Q: What surface does this minibinder cover? The target is a glycolipid transfer protein domain-containing protein from Lophotrochozoa.

Target sequence: MEEFNSKAKHDFDLEVVLDALKKCRINDDTILMSEYLRAYRELCRFFKLTGRLFGFVARDLEGKMTIIEKHRNIDKDNHYDSVQSILRYETDQGTAKVKGEFPSGSRTLLRLHHAFEFIMAFMKRIREGPENDKTSKVAAEVYKNTLAHHHPWPVQKMALLAVHLLPAKKQLIDVMCKHDYERVMDLLNEVITYGQPIYDITQRVYADYDLLHIP

Starting binder: MLTKEEKLKRLDKTKKRRYKYFKKHLSKKEYKEHIKDYSAIIEFTAKLIRNGDLDEWSPNDFDIMLYYLFG

Folding the sequences together gives this model.
């Protein structure tokens, strides 16, 4: 995408993802929810551009983000400002495993955390692989190694069938190409560089609270 | 074992339940956006059923999939 118009201003922009991820991890590895959600919101724009089925995936992820924002809006004492504060607060309140129509922040964020692992690993494989790589094969491999561990068998089967609807690698990169190809490759590398520590810290915090296995 | 017709009926029932929920709880604009996205996964699932891709699934496995995808 070498040319822009006013409608192109609403297209997915990998620089927005990078900016949010750079600001997301602050002092002593605190992970700010506002920046985490800002990065994730832009990533959902990407899914919406890859096909109608992936609009459903984006909608599902956006629903989880909305639940977290609702917790943040209700909470007057800023307990939902970071990954760490959410897990600490909800553990202290005994609410970390609440489910239903208004599930806990801890349960909801864990689902975003699992999807984030897939997204980061997929972007890494897209960056590192050949131009003509089969996106369905890459997505299936990454899914099996990451997100599949959190899904029951029927969901895994559905996901493995759905990856065949992903566009070709060139088309995925074209969606990312608000910038030239070399810039997109650099941005992917930086997004992974800043995103991986955010995943690793979040994983460690969940492990420390013994919340990694919330059903 | 569910037949294809039985699977499609359960899918349609789930669709109607979720769309009714969305219509009750979302604004008109949000509702239209939600059903657009949900129609894609409903159509995909229906296609898989008709193609025979889910023929070997137990009723329990099929219901697990519906629950995970649609609630």

A: It covers a largely helical, hydrophobic patch. One stretch of the target presents Leu53 and Phe56, flanked by Arg52 and Arg59, and another runs from His150 to Leu165. Every structure and effect described here comes from computational prediction, not measurement. Each trial mutates the incumbent, the best binder so far.

Q: Binder Phe44, in helix 2, rests against target Leu53, Met158, Leu161, Ala162 and Leu165. Is binding impaired by F44V?

A: Yes, predicted binding is badly impaired, and no reliable pose emerges. Valine is probably too short to span this hydrophobic surface.

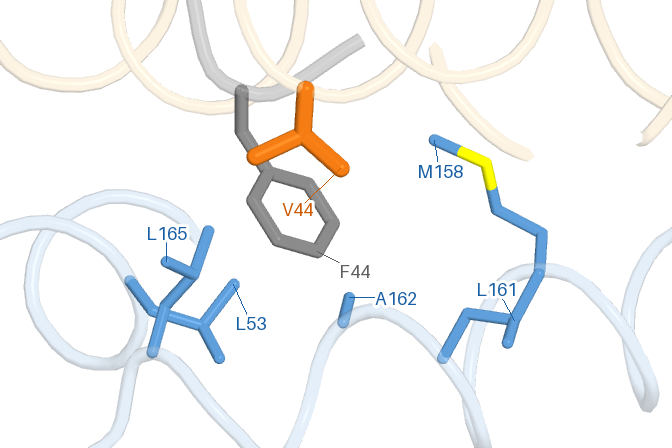
F44V, with the old side chain gray, the new one orange, and target Leu53, Met158, Leu161, Ala162 and Leu165 blue. Here and below, any dashes link polar atoms that lie close in one sampled model; the description keeps to bonds found in a majority of the models.

Q: Binder Asp37 touches target Gly55 and forms a salt bridge with Arg59, while binder Tyr68 meets target Pro152 and Val155. Any binding benefit from D37L+Y68F?

A: None. It's a large predicted liability, with placement uncertain. Losing the charge, the hydroxyl or both could be responsible.

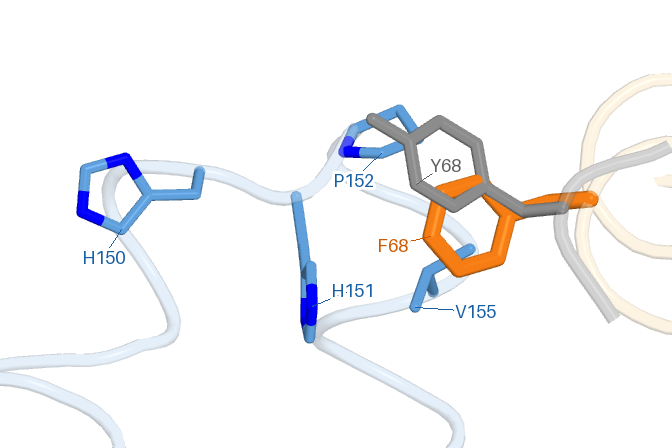
Y68F beside target His150, His151, Pro152 and Val155.

Q: Binder Tyr38 contacts target Phe56, and binder Ile64 contacts target Pro152 and Pro154. Is Y38N+I64V an upgrade over the incumbent?

A: No, it's a predicted downgrade, without a dependable pose. Both mutations remove nonpolar surface, so either might loosen the packing.

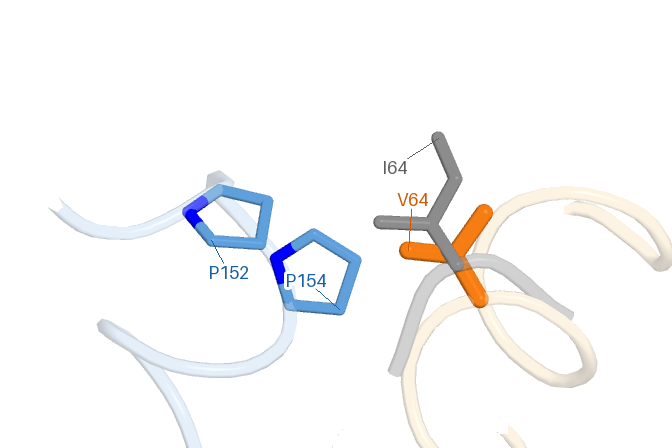
I64V beside target Pro152 and Pro154.

Q: Binder His34 lies against target Arg59. Does H34E confer improved recognition?

A: No, modelled recognition worsens sharply. An acid might seem suited to arginine, but there is no trustworthy pose to explain the result.

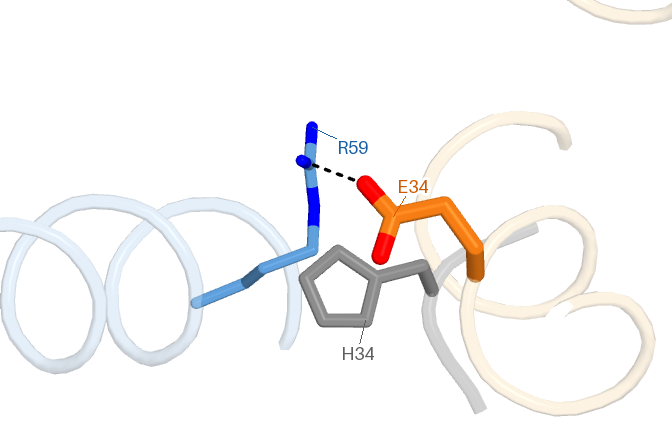
H34E beside target Arg59.

Q: Predict the consequence of H34D, at that same contact with target Arg59, for engagement.

A: Probably much weaker engagement, again with uncertain geometry. Both acids fare poorly, suggesting that histidine's ring matters or that negative charge is unwelcome near binder Glu33 and Asp37.

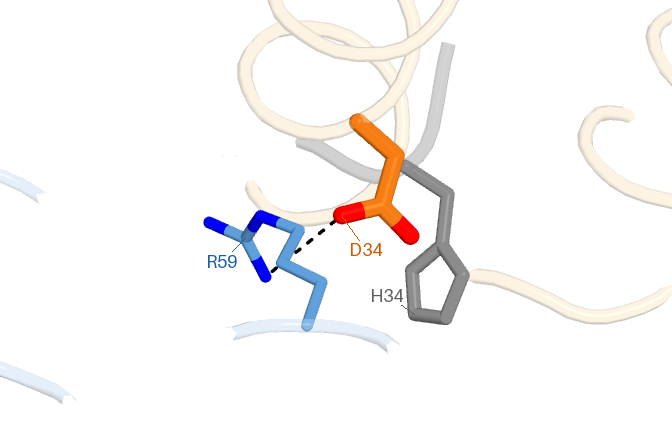
H34D beside target Arg59.

Q: Binder Glu33 grazes target Arg59, the salt-bridge partner of binder Asp37. Does E33Y+D37N make the binder stickier?

A: No, it's predicted to be far less sticky, and can't be placed reliably. Removing acids may reduce attraction to the target's arginines, though neither mutation is isolated.

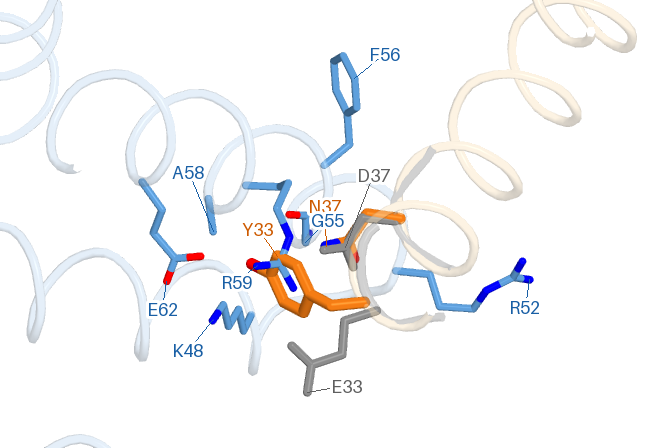
E33Y+D37N overlaid on the earlier pose, near target Arg52, Gly55, Phe56 and Arg59.

Q: Binder Ile41 sits against target Leu53 and Phe56. Is binding impaired by I41F?

A: Not at all; predicted binding is enhanced, and this becomes the incumbent. Phe41 meets the same residues, perhaps fitting them better than the beta-branched isoleucine does.

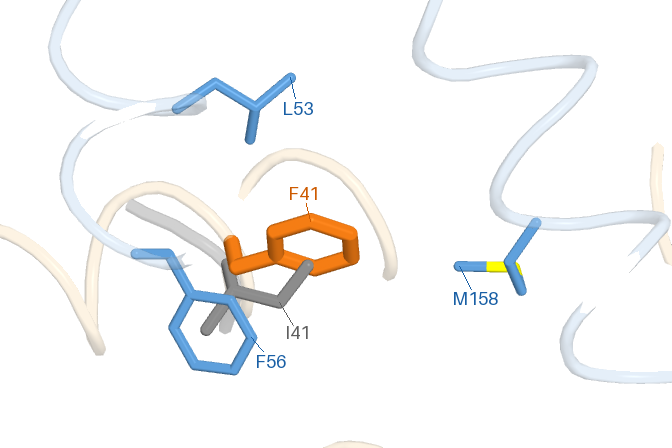
I41F beside target Leu53, Phe56 and Met158.

Q: Asp53, in a binder loop, has no lasting target contact. Any benefit from D53E?

A: Yes, a large predicted benefit, so it carries forward with I41F. The longer Glu53 just brushes target Leu161, which hardly explains so big a gain.

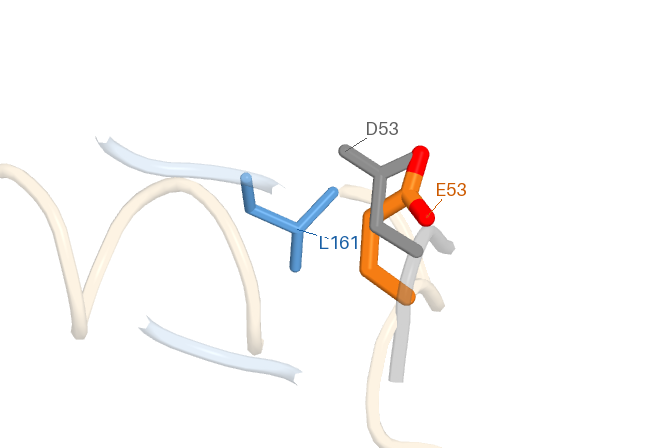
D53E beside target Leu161.

Q: Binder Asp37 meets target Gly55 and Arg59, while binder Phe41 now touches target Leu53, Phe56 and Ala162. Is D37I+F41P an upgrade?

A: No, it's a predicted sideways move and isn't kept. Ile37 meets target Phe56 and Arg59, and Pro41 meets target Leu53 and Phe56. Binder Ser39 gains a hydrogen bond and Glu43 a salt bridge to target Arg52, possibly offsetting the lost Arg59 bridge and the contacts lost by binder His34 and Phe70.

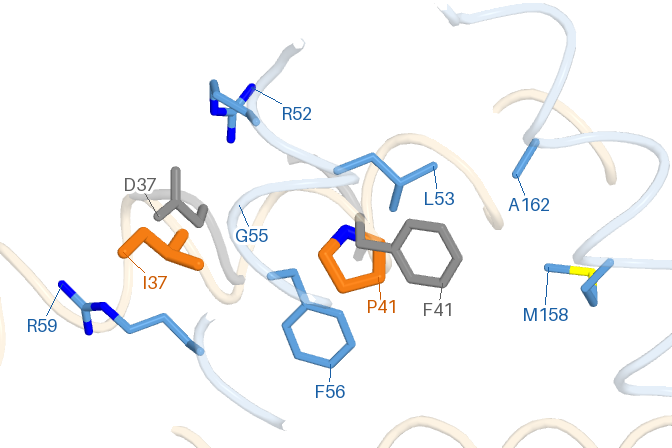
D37I+F41P near target Arg52, Leu53, Phe56 and Arg59.

Q: Binder Lys36 leans on target Arg52. Does K36E improve recognition?

A: No; computed recognition is essentially unaffected, so Lys36 stays. Glu36 adds a salt bridge to Arg52, but the cost of shedding water may cancel its value.

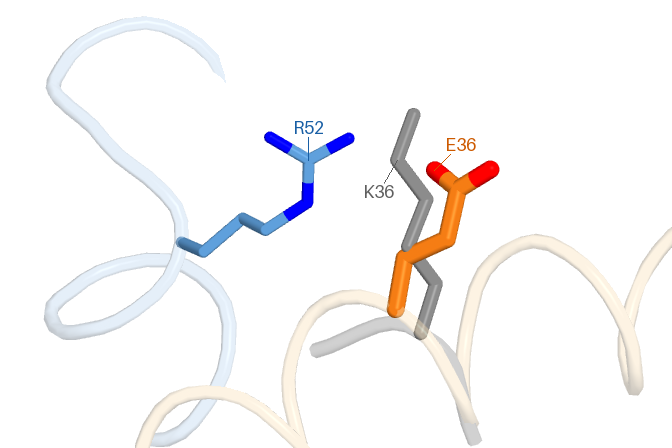
K36E beside target Arg52.

Q: In the incumbent, Phe44 covers target Leu161, Ala162 and Leu165. What should F44I do to engagement?

A: Probably weaken it greatly. Ile44 keeps only Leu165, suggesting that hydrophobicity isn't enough without the ring's reach.

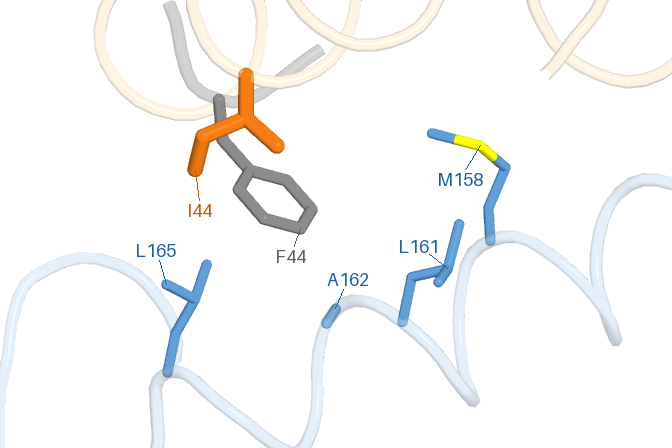
F44I beside target Met158, Leu161, Ala162 and Leu165.

Q: Binder Leu48, in helix 2, contacts target Met158 and Leu161. Does L48P make it stickier?

A: No, it's modelled as about equally sticky, and Leu48 stays. Pro48 retains Leu161. Proline usually strains helices, but binder Phe44 picks up target Met158 and binder Asp37 pairs with target Arg52, which may compensate.

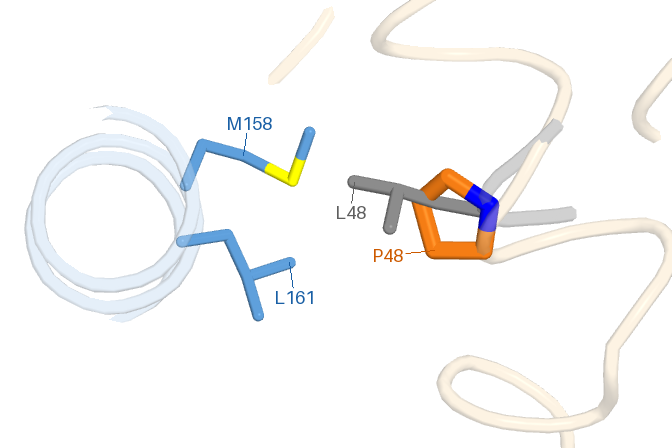
L48P beside target Met158 and Leu161.

Q: Binder Glu33 skims target Arg59, and the binder's loop residue Trp57 lies against target Trp153, Pro154, Lys157 and Met158. Is binding impaired by E33D+W57A?

A: Yes, heavily, according to the prediction. Asp33 still skims Arg59, but Ala57 keeps only Trp153, and binder Asp61 and Ile64 also lose packing. The missing ring is the likelier cause, though the mutations aren't separated.

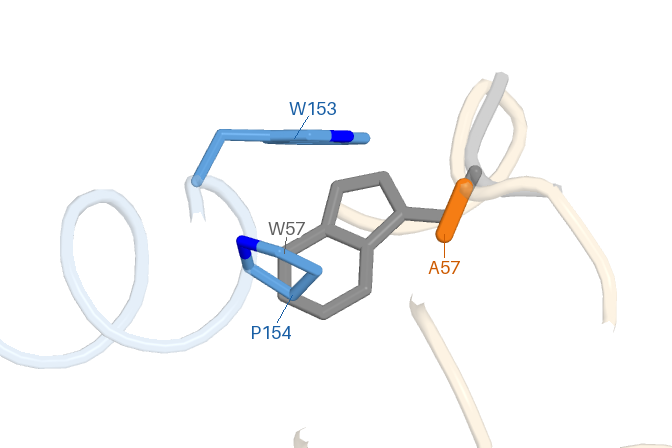
W57A near target Trp153 and Pro154, with the old binder overlaid on the new pose.

Q: Binder Thr45, in helix 2, touches target Met158. Any benefit from T45Y?

A: None. It's a major predicted liability. Tyr45 still meets Met158, but binder Phe41 loses target Ala162, so the bulky ring may disturb neighbouring packing.

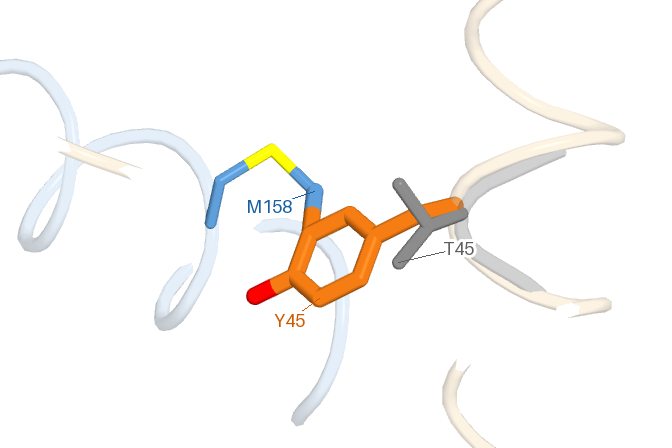
T45Y beside target Met158.

Q: Binder Phe44 covers target Leu161, Ala162 and Leu165, while binder Leu69, in helix 3, meets target Met158. Is F44L+L69A an upgrade?

A: No, it's a steep computed downgrade with no convincing pose. Both side chains shrink, plausibly leaving the hydrophobic patch poorly covered.

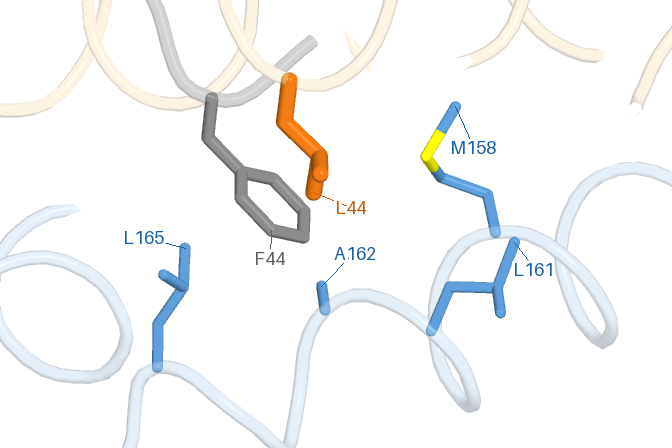
F44L beside target Met158, Leu161, Ala162 and Leu165.

Q: Ser27, in a binder loop, makes no stable target contact, while Phe41 meets target Leu53, Phe56 and Ala162. Does S27G+F41G improve recognition?

A: Yes, predicted recognition improves, and both mutations join D53E in the incumbent. Gly27 makes no stable contact either, and Gly41 only grazes Leu53 and Phe56. Binder Phe44 gains target Met158, perhaps because the helix has room to settle, but the loop change could also contribute.

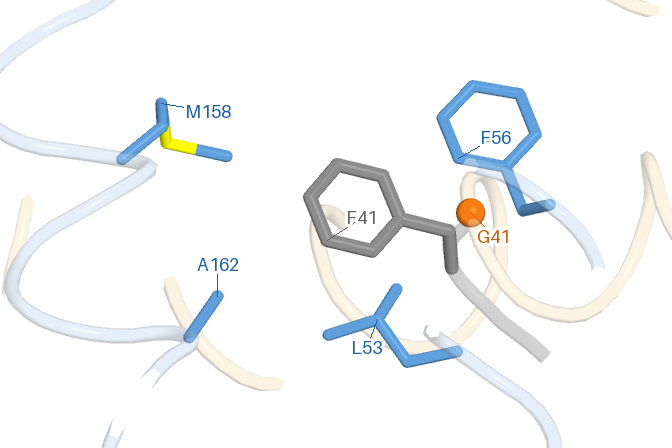
F41G beside target Leu53, Phe56, Met158 and Ala162.

Q: Binder Trp57 spans target Trp153, Pro154, Lys157 and Met158. Predict the consequence of W57F for engagement.

A: Probably no change, so Trp57 stays. Phe57 keeps all but Met158, while binder Glu56 gains packing against target Trp153 and a salt bridge to Lys157. A smaller aromatic ring seems sufficient.

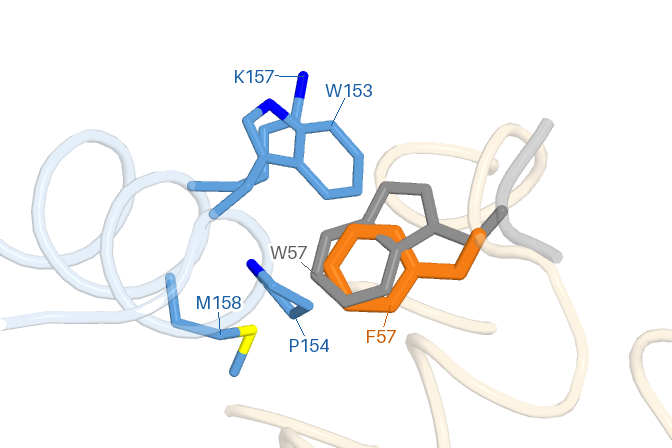
W57F beside target Trp153, Pro154, Lys157 and Met158.

Q: Binder Gly41 grazes target Leu53 and Phe56, and binder Leu48 contacts target Met158 and Leu161. Does G41S+L48S make it stickier?

A: No, it's expected to be far less sticky, with its placement unresolved. Polar hydroxyls probably suit this greasy surface poorly, though either mutation could dominate.

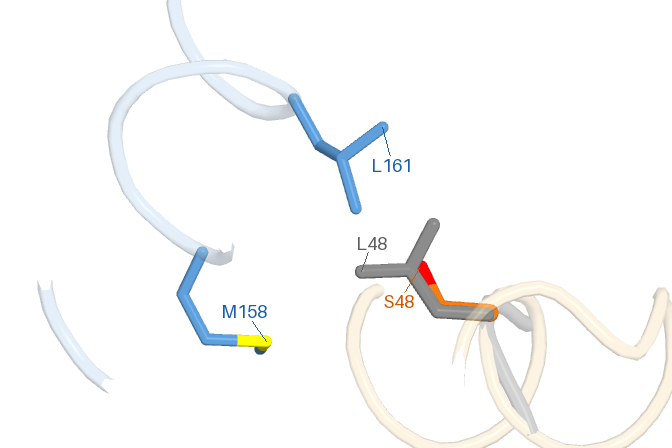
L48S overlaid on the earlier pose, beside target Met158 and Leu161.

Q: Which design ranks highest overall?

A: The one carrying S27G+I41G+D53E relative to the start. It ranks far above the starting binder and has a confidently predicted interface.

Its sequence: MLTKEEKLKRLDKTKKRRYKYFKKHLGKKEYKEHIKDYSAGIEFTAKLIRNGELDEWSPNDFDIMLYYLFG

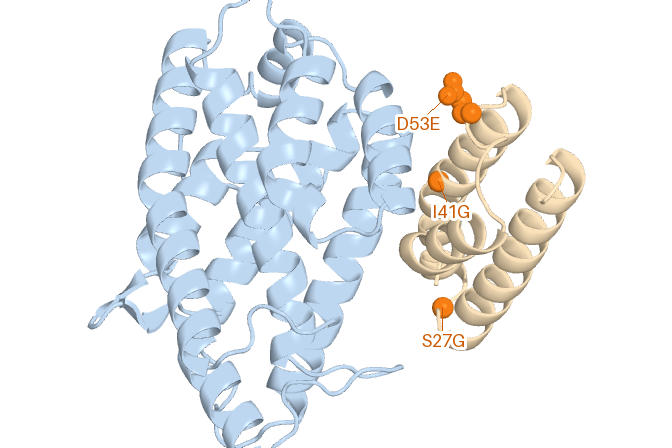
The final complex, with the target pale blue, the binder pale orange and the changed side chains as orange spheres.

Q: What does this target want from a binder?

A: The predictions favor hydrophobic coverage around target Met158. That means phenylalanine at binder position 44 and an aromatic ring at 57, supported by binder Thr45, Leu48, Met65 and Leu69. Binder Ile64 and Tyr68 cover the target's prolines, and binder Tyr38 meets target Phe56.

Elsewhere in the binder, they favor glutamate at 53 and histidine at 34. Position 41 needs no large side chain, and Asp37's salt bridge appears replaceable when other contacts compensate. They disfavor aliphatic replacements at 44, acids at 34 and tyrosine at 45. Judging only from paired mutations, they also argue against alanine at 57 and serines at 41 and 48 together.